# Mutating a nanobody against a ComN-like regulator

The target is a ComN-like post-transcriptional regulator from Bacillaceae, possibly a single domain of the full protein.

Target sequence: MTAHPYERWHSTLYPFLVSKMEELQLLGYPEATTAEVWSYLLHKKWKKPKEDVFLHQLVQDVMSVSVSGYMTFLTVEAYKAPAFDLKGLT

The modelled binding site is mostly helical, and the binder is a 120-residue nanobody.

Starting sequence: QVQLQESGGGLVQAGGSLRLSCAASGSLFSNDILGWYRQAPGKQRELVAAIISSGPKAYANSVKGRFTISRDNAANTVYLQMNSLKPEDTAVYYCNVLRSYSSENPDAYWGQGTQVTVSS

Predicted complex (target, then binder):
Amino acid sequence: MTAHPYERWHSTLYPFLVSKMEELQLLGYPEATTAEVWSYLLHKKWKKPKEDVFLHQLVQDVMSVSVSGYMTFLTVEAYKAPAFDLKGLT
Amino acid sequence: QVQLQESGGGLVQAGGSLRLSCAASGSLFSNDILGWYRQAPGKQRELVAAIISSGPKAYANSVKGRFTISRDNAANTVYLQMNSLKPEDTAVYYCNVLRSYSSENPDAYWGQGTQVTVSS
């Protein structure tokens, strides 16, 4: 698998990723990280990247990440994991 | 090239309000991402608010409901209305424009910053 074509935007988008991570943390998900928000974007929201994308479109996508979409994605990723995680302990 | 100049900072008591302005010397494009960032002593610069020229807005959670970003296209100016100010809002506030013409590297333009100090 080649690198995702939007990887080159990571540093530019990072302040918006931090803002989204902090939103998720305040909404009751203290384990949220910029890496997980980024992974959600690459694998779910940008599964079919466009060739002629502009920066403002990507920023809008980051700003529009919903709690429900993010949590659905994390549930699917946890389902793939072989080991019991911290949430399973409680 | 775009040159940015912030104004409207100063000293204000907690609970007070300030309105920051950012005047651009060049034209702002409809696809520009306009933002306000802040940096407190000993901290990293953080996003406070952003507006995409097409309309969507984002805010840091610490300022939601208290701060409003807006744009005046005729005046080539971006504003940050700051209400219910707290001492934690004390920082240098920077105006920023992010511009991308294609798939090339984006251009970033920064102002010099304006000090906001909120006393208890």

Numbering runs sequentially along each chain and follows no antibody scheme. The target presents a hydrophobic surface formed by Trp9, Pro15, Phe16, Leu55, Val59 and Met63, alongside polar Ser19, His56 and Gln60 and acidic Glu22 and Glu23. The nanobody meets it with its CDR loops and part of its framework.

Every structure and effect described here is a computational prediction, and none has been checked by experiment. Each variant is compared with the parent sequence, meaning the best design up to that point.

## 1. A58D+S100A

Binder Ala58 in CDR2 rests against target Met63, while binder Ser100 in CDR3 only grazes target Trp9, Phe54 and Leu55. The predicted effect is strongly negative, and no reliable pose emerges. Aspartate may be unwelcome beside a methionine and near the target's acidic residues, though its effect cannot be separated from that of S100A.

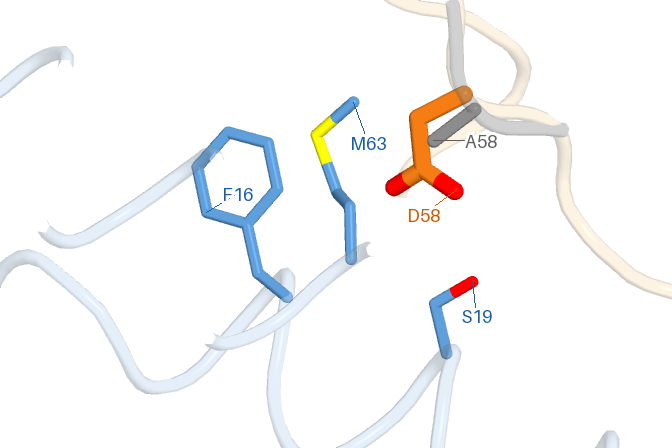
A58D overlaid on the parent's pose, with the old side chain in gray, the new one in orange, and target Phe16, Ser19 and Met63 in blue. Each close-up shows one of several predicted models, with close polar atoms joined by dashes; some don't hold up in repeat predictions, and the text doesn't count them.

## 2. I52A+L98V

In CDR2, Ile52 lies against target His56, Val59, Gln60 and Met63, and in CDR3, Leu98 meets target Leu55. This variant is predicted to bind far worse and cannot be placed with confidence. Both mutations shorten hydrophobic side chains, which probably leaves gaps in the interface.

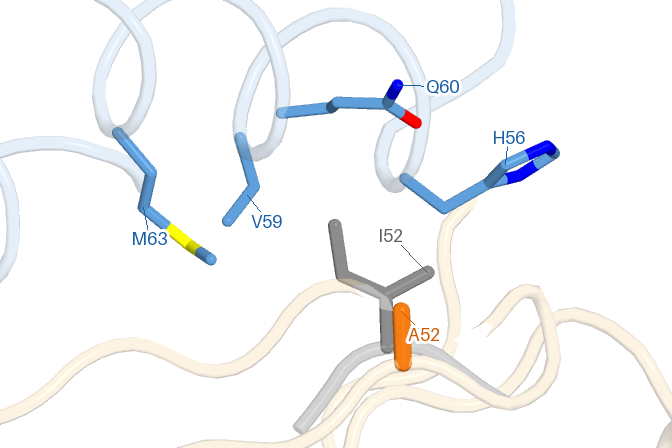
I52A overlaid on the parent's pose, with target His56, Val59, Gln60 and Met63.

## 3. P56Y+S102W

Pro56 in CDR2 contacts target Gln60, and Ser102 in CDR3 brushes target Trp9 and Phe54. Predicted binding is much worse, with no dependable pose. Either aromatic ring could be too bulky for its position.

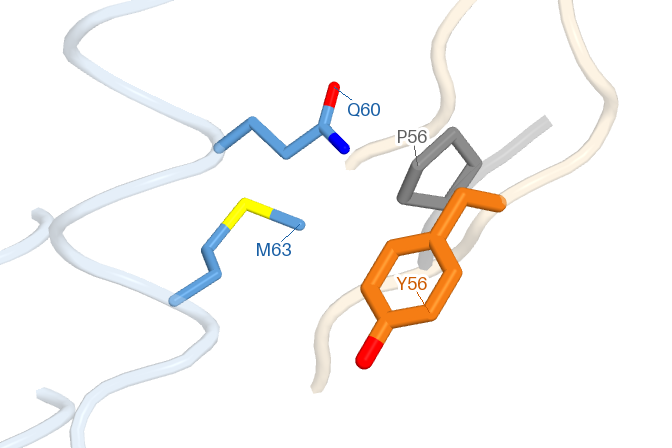
P56Y overlaid on the parent's pose, beside target Gln60 and Met63.

## 4. I52W+E104W+P106W

Binder Ile52 sits on the target helix that carries Val59 and Met63. In CDR3, Glu104 skims target Arg8 and Trp9, and Pro106 nestles against target Trp9, Thr12 and Leu55. The mutations have a large negative predicted effect, and the pose is uncertain. Tryptophan plausibly overfills positions 52 and 106, where smaller residues already reach the target.

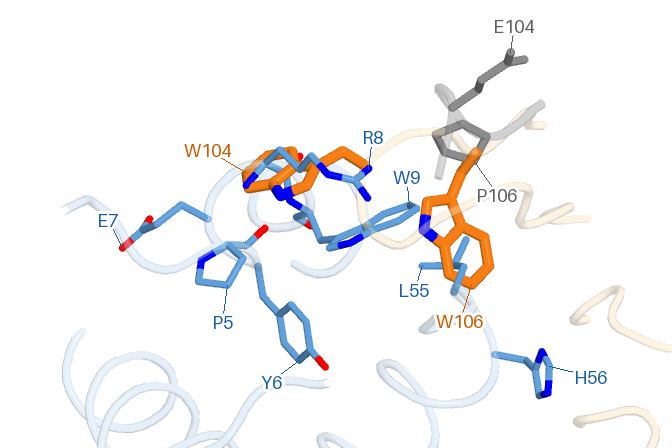
P106W+E104W overlaid on the parent's pose, with target residues including Arg8, Trp9 and Leu55.

## 5. I33R+E104D+P106D

Ile33 in CDR1 touches target Leu55, His56 and Val59. Binder Pro106 leans on target Trp9, which binder Glu104 hardly reaches. The variant is predicted to bind far worse and has no trustworthy pose. A likely cause is the charge introduced at positions 33 and 106, since charged groups are costly to remove from water and bury against nonpolar side chains.

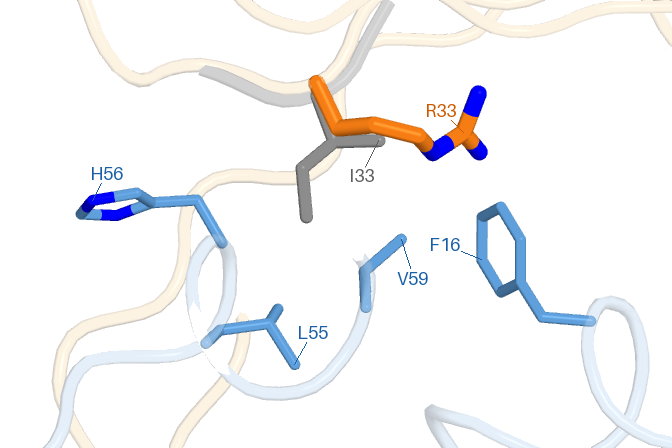
I33R overlaid on the parent's pose, with target Phe16, Leu55, His56 and Val59.

## 6. E104G+P106V

Binder Glu104 is peripheral, near target Arg8 and Trp9, whereas binder Pro106 engages target Trp9, Thr12 and Leu55. The predicted effect is about neutral, so the parent sequence stays.

Val106 keeps the contacts with target Trp9 and Leu55 but loses Thr12, and Gly104 remains marginal. Binder Ser100 now meets target Trp9 and hydrogen-bonds to the backbone of target Leu55. A compact nonpolar residue seems able to stand in for proline, at least with glycine nearby.

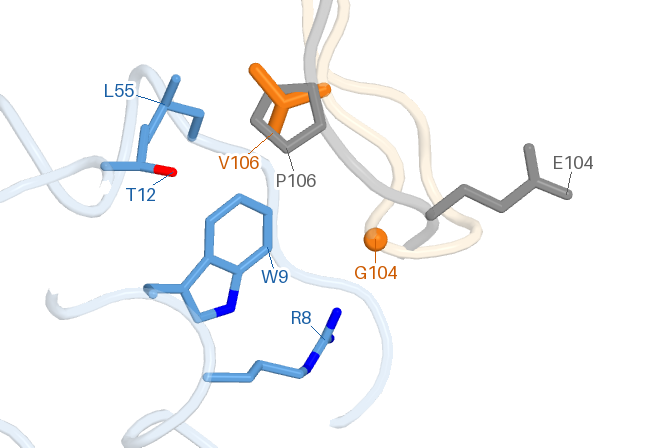
P106V+E104G with target Arg8, Trp9, Thr12 and Leu55.

## 7. S54G+S102W

Ser54 in CDR2 has no consistent target contact, and binder Ser102 lightly touches target Trp9 and Phe54. The predicted effect is strongly negative, leaving the pose unresolved. S102W is shared with variant 3, which casts suspicion on the tryptophan, although it is not tested alone.

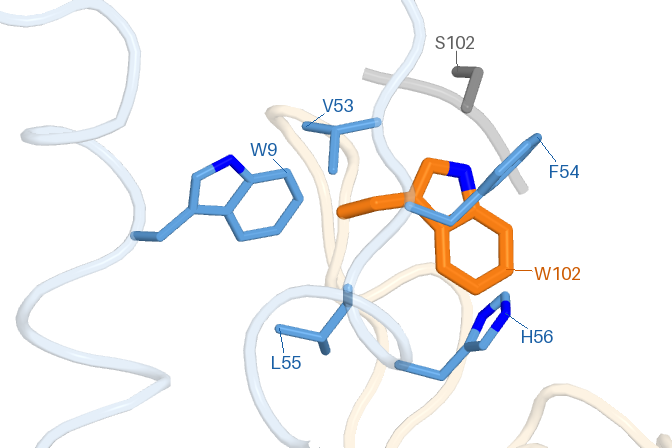
S102W overlaid on the parent's pose, with target Trp9, Val53, Phe54, Leu55 and His56.

## 8. I52E+Y59T

Binder Ile52 covers target His56, Val59, Gln60 and Met63, while Tyr59, also in CDR2, just reaches target Ser19. This variant is predicted to bind worse, again without a reliable pose. Glutamate is probably a poor match for the nonpolar surface that isoleucine covers, and losing the tyrosine may also matter.

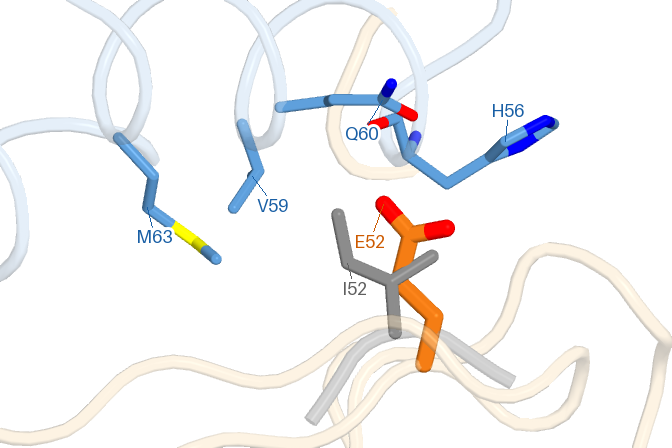
I52E overlaid on the parent's pose, facing target His56, Val59, Gln60 and Met63.

## 9. I33T+A50I

Binder Ile33 lies against target Leu55, His56 and Val59, and Ala50 in CDR2 sits on target Phe16. Binding is predicted to be far worse, and the complex is poorly defined. Threonine may be too polar for its surroundings, or isoleucine may not fit where a methyl group already reaches the target's ring.

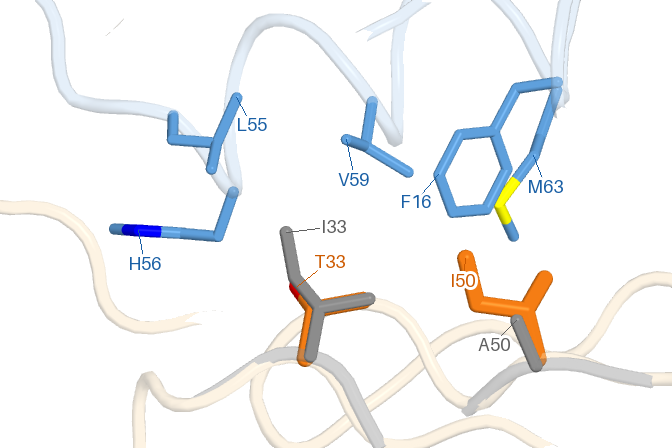
I33T+A50I overlaid on the parent's pose, with target Phe16, Leu55, His56, Val59 and Met63.

## 10. L98F+P106K

Leu98 and Pro106 in CDR3 both contact target Leu55, and the proline also meets target Trp9 and Thr12. The predicted effect is large and negative, with no convincing placement of the binder. Phenylalanine could crowd the interface, while lysine brings length and charge to a largely hydrophobic patch.

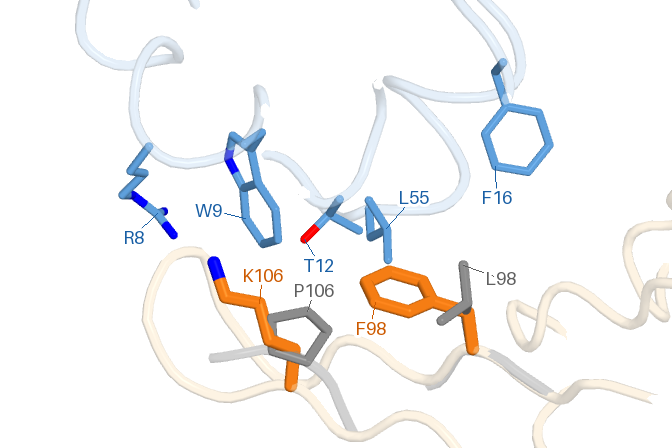
P106K+L98F overlaid on the parent's pose, with target Arg8, Trp9, Thr12, Phe16 and Leu55.

## 11. N31R+A58N

Asn31 in CDR1 touches target His56, and binder Ala58 touches target Met63. The variant is predicted to bind better and becomes the parent sequence.

Arg31 keeps the contact with target His56 and extends to target Phe54. Asn58 stays against target Met63 and adds a hydrogen bond to target Ser19. Either mutation could account for the gain. The contrast with similarly sized aspartate in variant 1 suggests that position 58 accepts polarity more readily than negative charge.

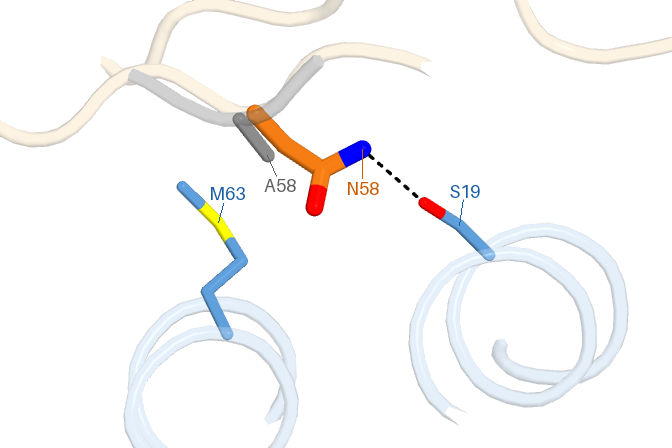
A58N with target Ser19 and Met63.

## 12. I33V+K57T

Binder Ile33 contacts target Leu55, His56 and Val59, while Lys57 in CDR2 only skirts target Met63. The predicted effect is positive, and both mutations are carried forward.

Val33 retains target His56 and Val59 but gives up Leu55, and Thr57 is as peripheral as the lysine. Elsewhere, binder Ser100 settles against target Trp9. These contacts do not clearly explain the improvement. Valine does keep position 33 nonpolar, unlike the arginine and threonine in earlier variants.

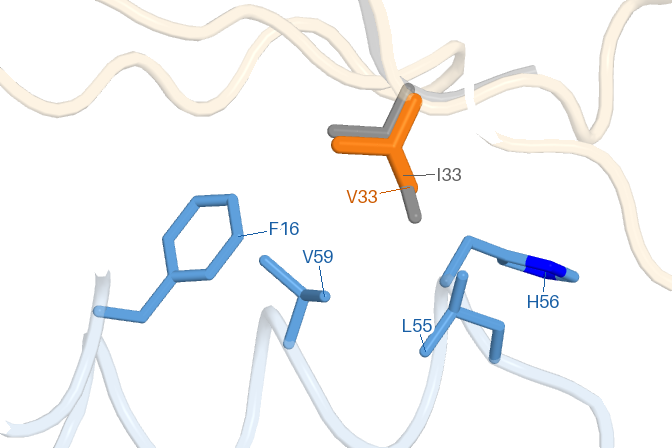
I33V with target Phe16, Leu55, His56 and Val59.

## 13. Y59L+S102N

In the current parent sequence, Tyr59 grazes target Ser19, and binder Ser102 hydrogen-bonds to Asp52 in a target loop. Predicted binding is essentially unchanged, and neither mutation is kept.

Leu59 makes the same faint contact as tyrosine. Asn102 loses the hydrogen bond and only brushes the target loop from Glu51 to Phe54, suggesting that this bond contributes little.

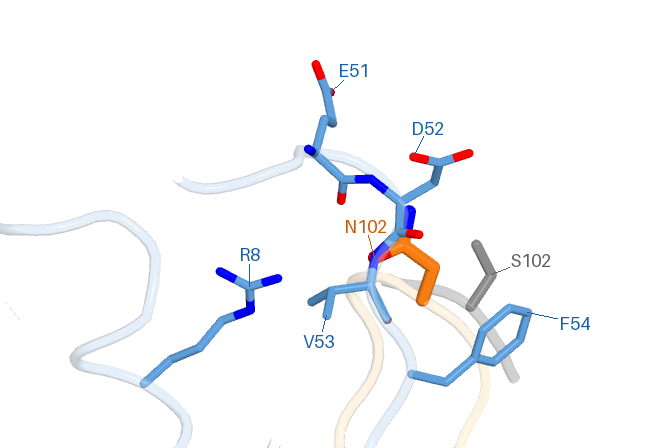
S102N with target Arg8, Glu51, Asp52, Val53 and Phe54.

## 14. S53G+S54L+S102R

Ser53 and Ser54 in CDR2 make glancing contact with target His56 and Gln60, respectively, and binder Ser102 hydrogen-bonds to target Asp52. Together the mutations have a negative predicted effect and are dropped.

Arg102 forms a salt bridge with target Asp52 and lies against target Phe54, and binder Val33 and Leu98 gain contact with target Phe16. However, Gly53 stays marginal, Leu54 finds no lasting partner, and binder Asn61 loses its packing against target Glu23. The contacts alone do not account for the decline. An exposed salt bridge may be worth too little to offset a more flexible CDR2 carrying an unpartnered leucine.

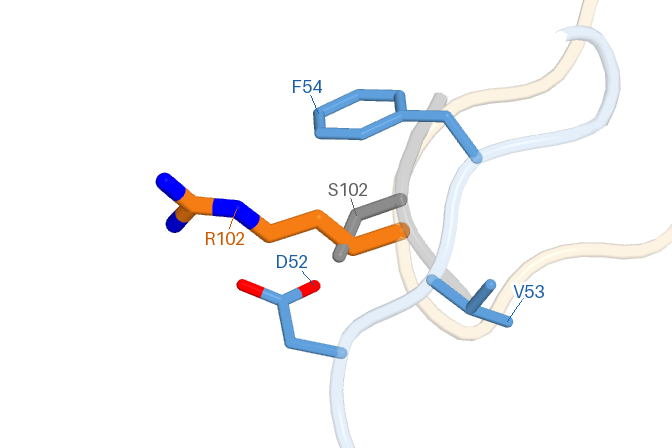
S102R with target Asp52, Val53 and Phe54.

## 15. A50D+P106L

Binder Ala50 rests on target Phe16, and binder Pro106 now contacts target Trp9 and Thr12. This variant is predicted to bind much worse and yields no reliable pose. Burying aspartate against an aromatic ring is a plausible cause. Leucine may also be too large at position 106, where valine is tolerated.

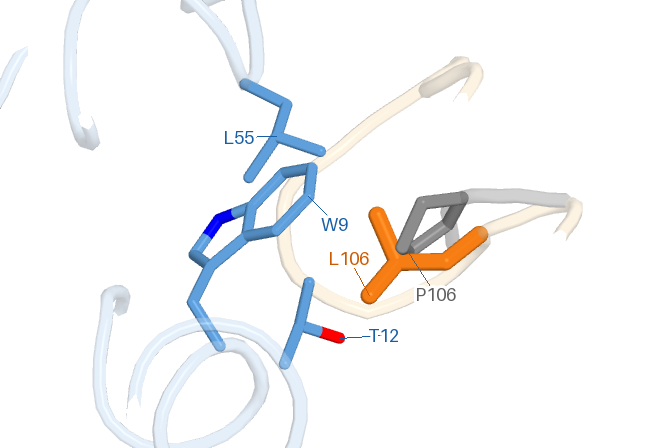
P106L overlaid on the parent's pose, with target Trp9, Thr12 and Leu55.

## 16. I52V+P56L+N58Q

All three positions lie in CDR2. Ile52 touches target His56, Val59 and Gln60, and binder Pro56 also meets target Gln60. Binder Asn58 hydrogen-bonds to target Ser19 and rests on target Met63. The predicted effect is positive, making this variant the parent sequence.

Val52 sits against target Val59 and Met63, while Leu56 spans target Gln60 and Met63. The longer Gln58 lies along target Ser19 and Met63 and hydrogen-bonds to target Ser19 and Glu23. New hydrogen bonds also link binder Ser54 to target Gln60, and the backbone of binder Tyr59 to target Ser19. Binder Val33 gains contact with target Phe16, while binder Asn61 no longer packs against target Glu23. The mutations may jointly seat CDR2 more snugly, but none can be credited individually.

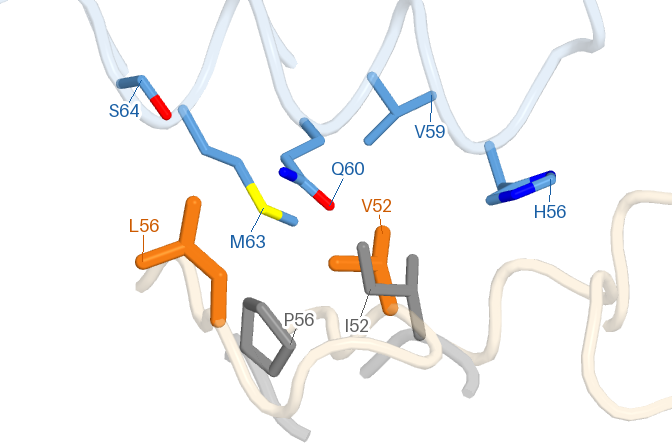
I52V+P56L with target His56, Val59, Gln60, Met63 and Ser64.

## The resulting design

The best design is variant 16, which carries N31R+I33V+I52V+P56L+K57T+A58Q relative to the start. It is predicted to bind far better than the starting nanobody, and its interface is modelled with moderate confidence.

Final sequence: QVQLQESGGGLVQAGGSLRLSCAASGSLFSRDVLGWYRQAPGKQRELVAAIVSSGLTQYANSVKGRFTISRDNAANTVYLQMNSLKPEDTAVYYCNVLRSYSSENPDAYWGQGTQVTVSS

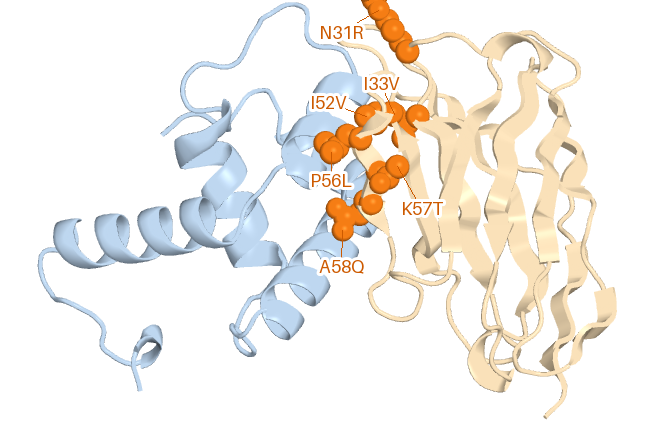
The final complex, with the target in pale blue, the binder in pale orange, and side chains that differ from the start as orange spheres.

## What this target wants from a binder

Because every variant combines mutations, preferences at single positions are inferences. The predictions favor closely fitted aliphatic side chains over the target's hydrophobic surface. On the binder, that means valine at 33 and 52 against target Val59, alanine at 50 against target Phe16, leucine at 56 against target Gln60 and Met63, and leucine at 98 against target Phe16 and Leu55. Position 106, beside target Trp9, suits a compact residue such as proline or valine.

Around this core, the predictions favor a neutral amide at binder position 58 to hydrogen-bond with target Ser19, with glutamine also reaching target Glu23. Arginine at 31 fits along target Phe54 and His56. The framework, never mutated here, supplies further contacts: binder Tyr37 and Leu47 cover target Pro15, binder Asn61 hydrogen-bonds to the backbone of target Glu22, and binder Lys64 forms a salt bridge with target Glu23.

The predictions disfavor variants with charge at binder positions 33, 50, 52 or 106, threonine at 33, or aspartate at 58. Size appears to matter in both directions. Variants with alanine at 52 and valine at 98 fare poorly, as do those with isoleucine at 50 or new aromatic rings at 52, 56, 98, 102 or 106. The designs predicted to bind best keep the core nonpolar, adjust its shape in small steps and add uncharged hydrogen bonds around it.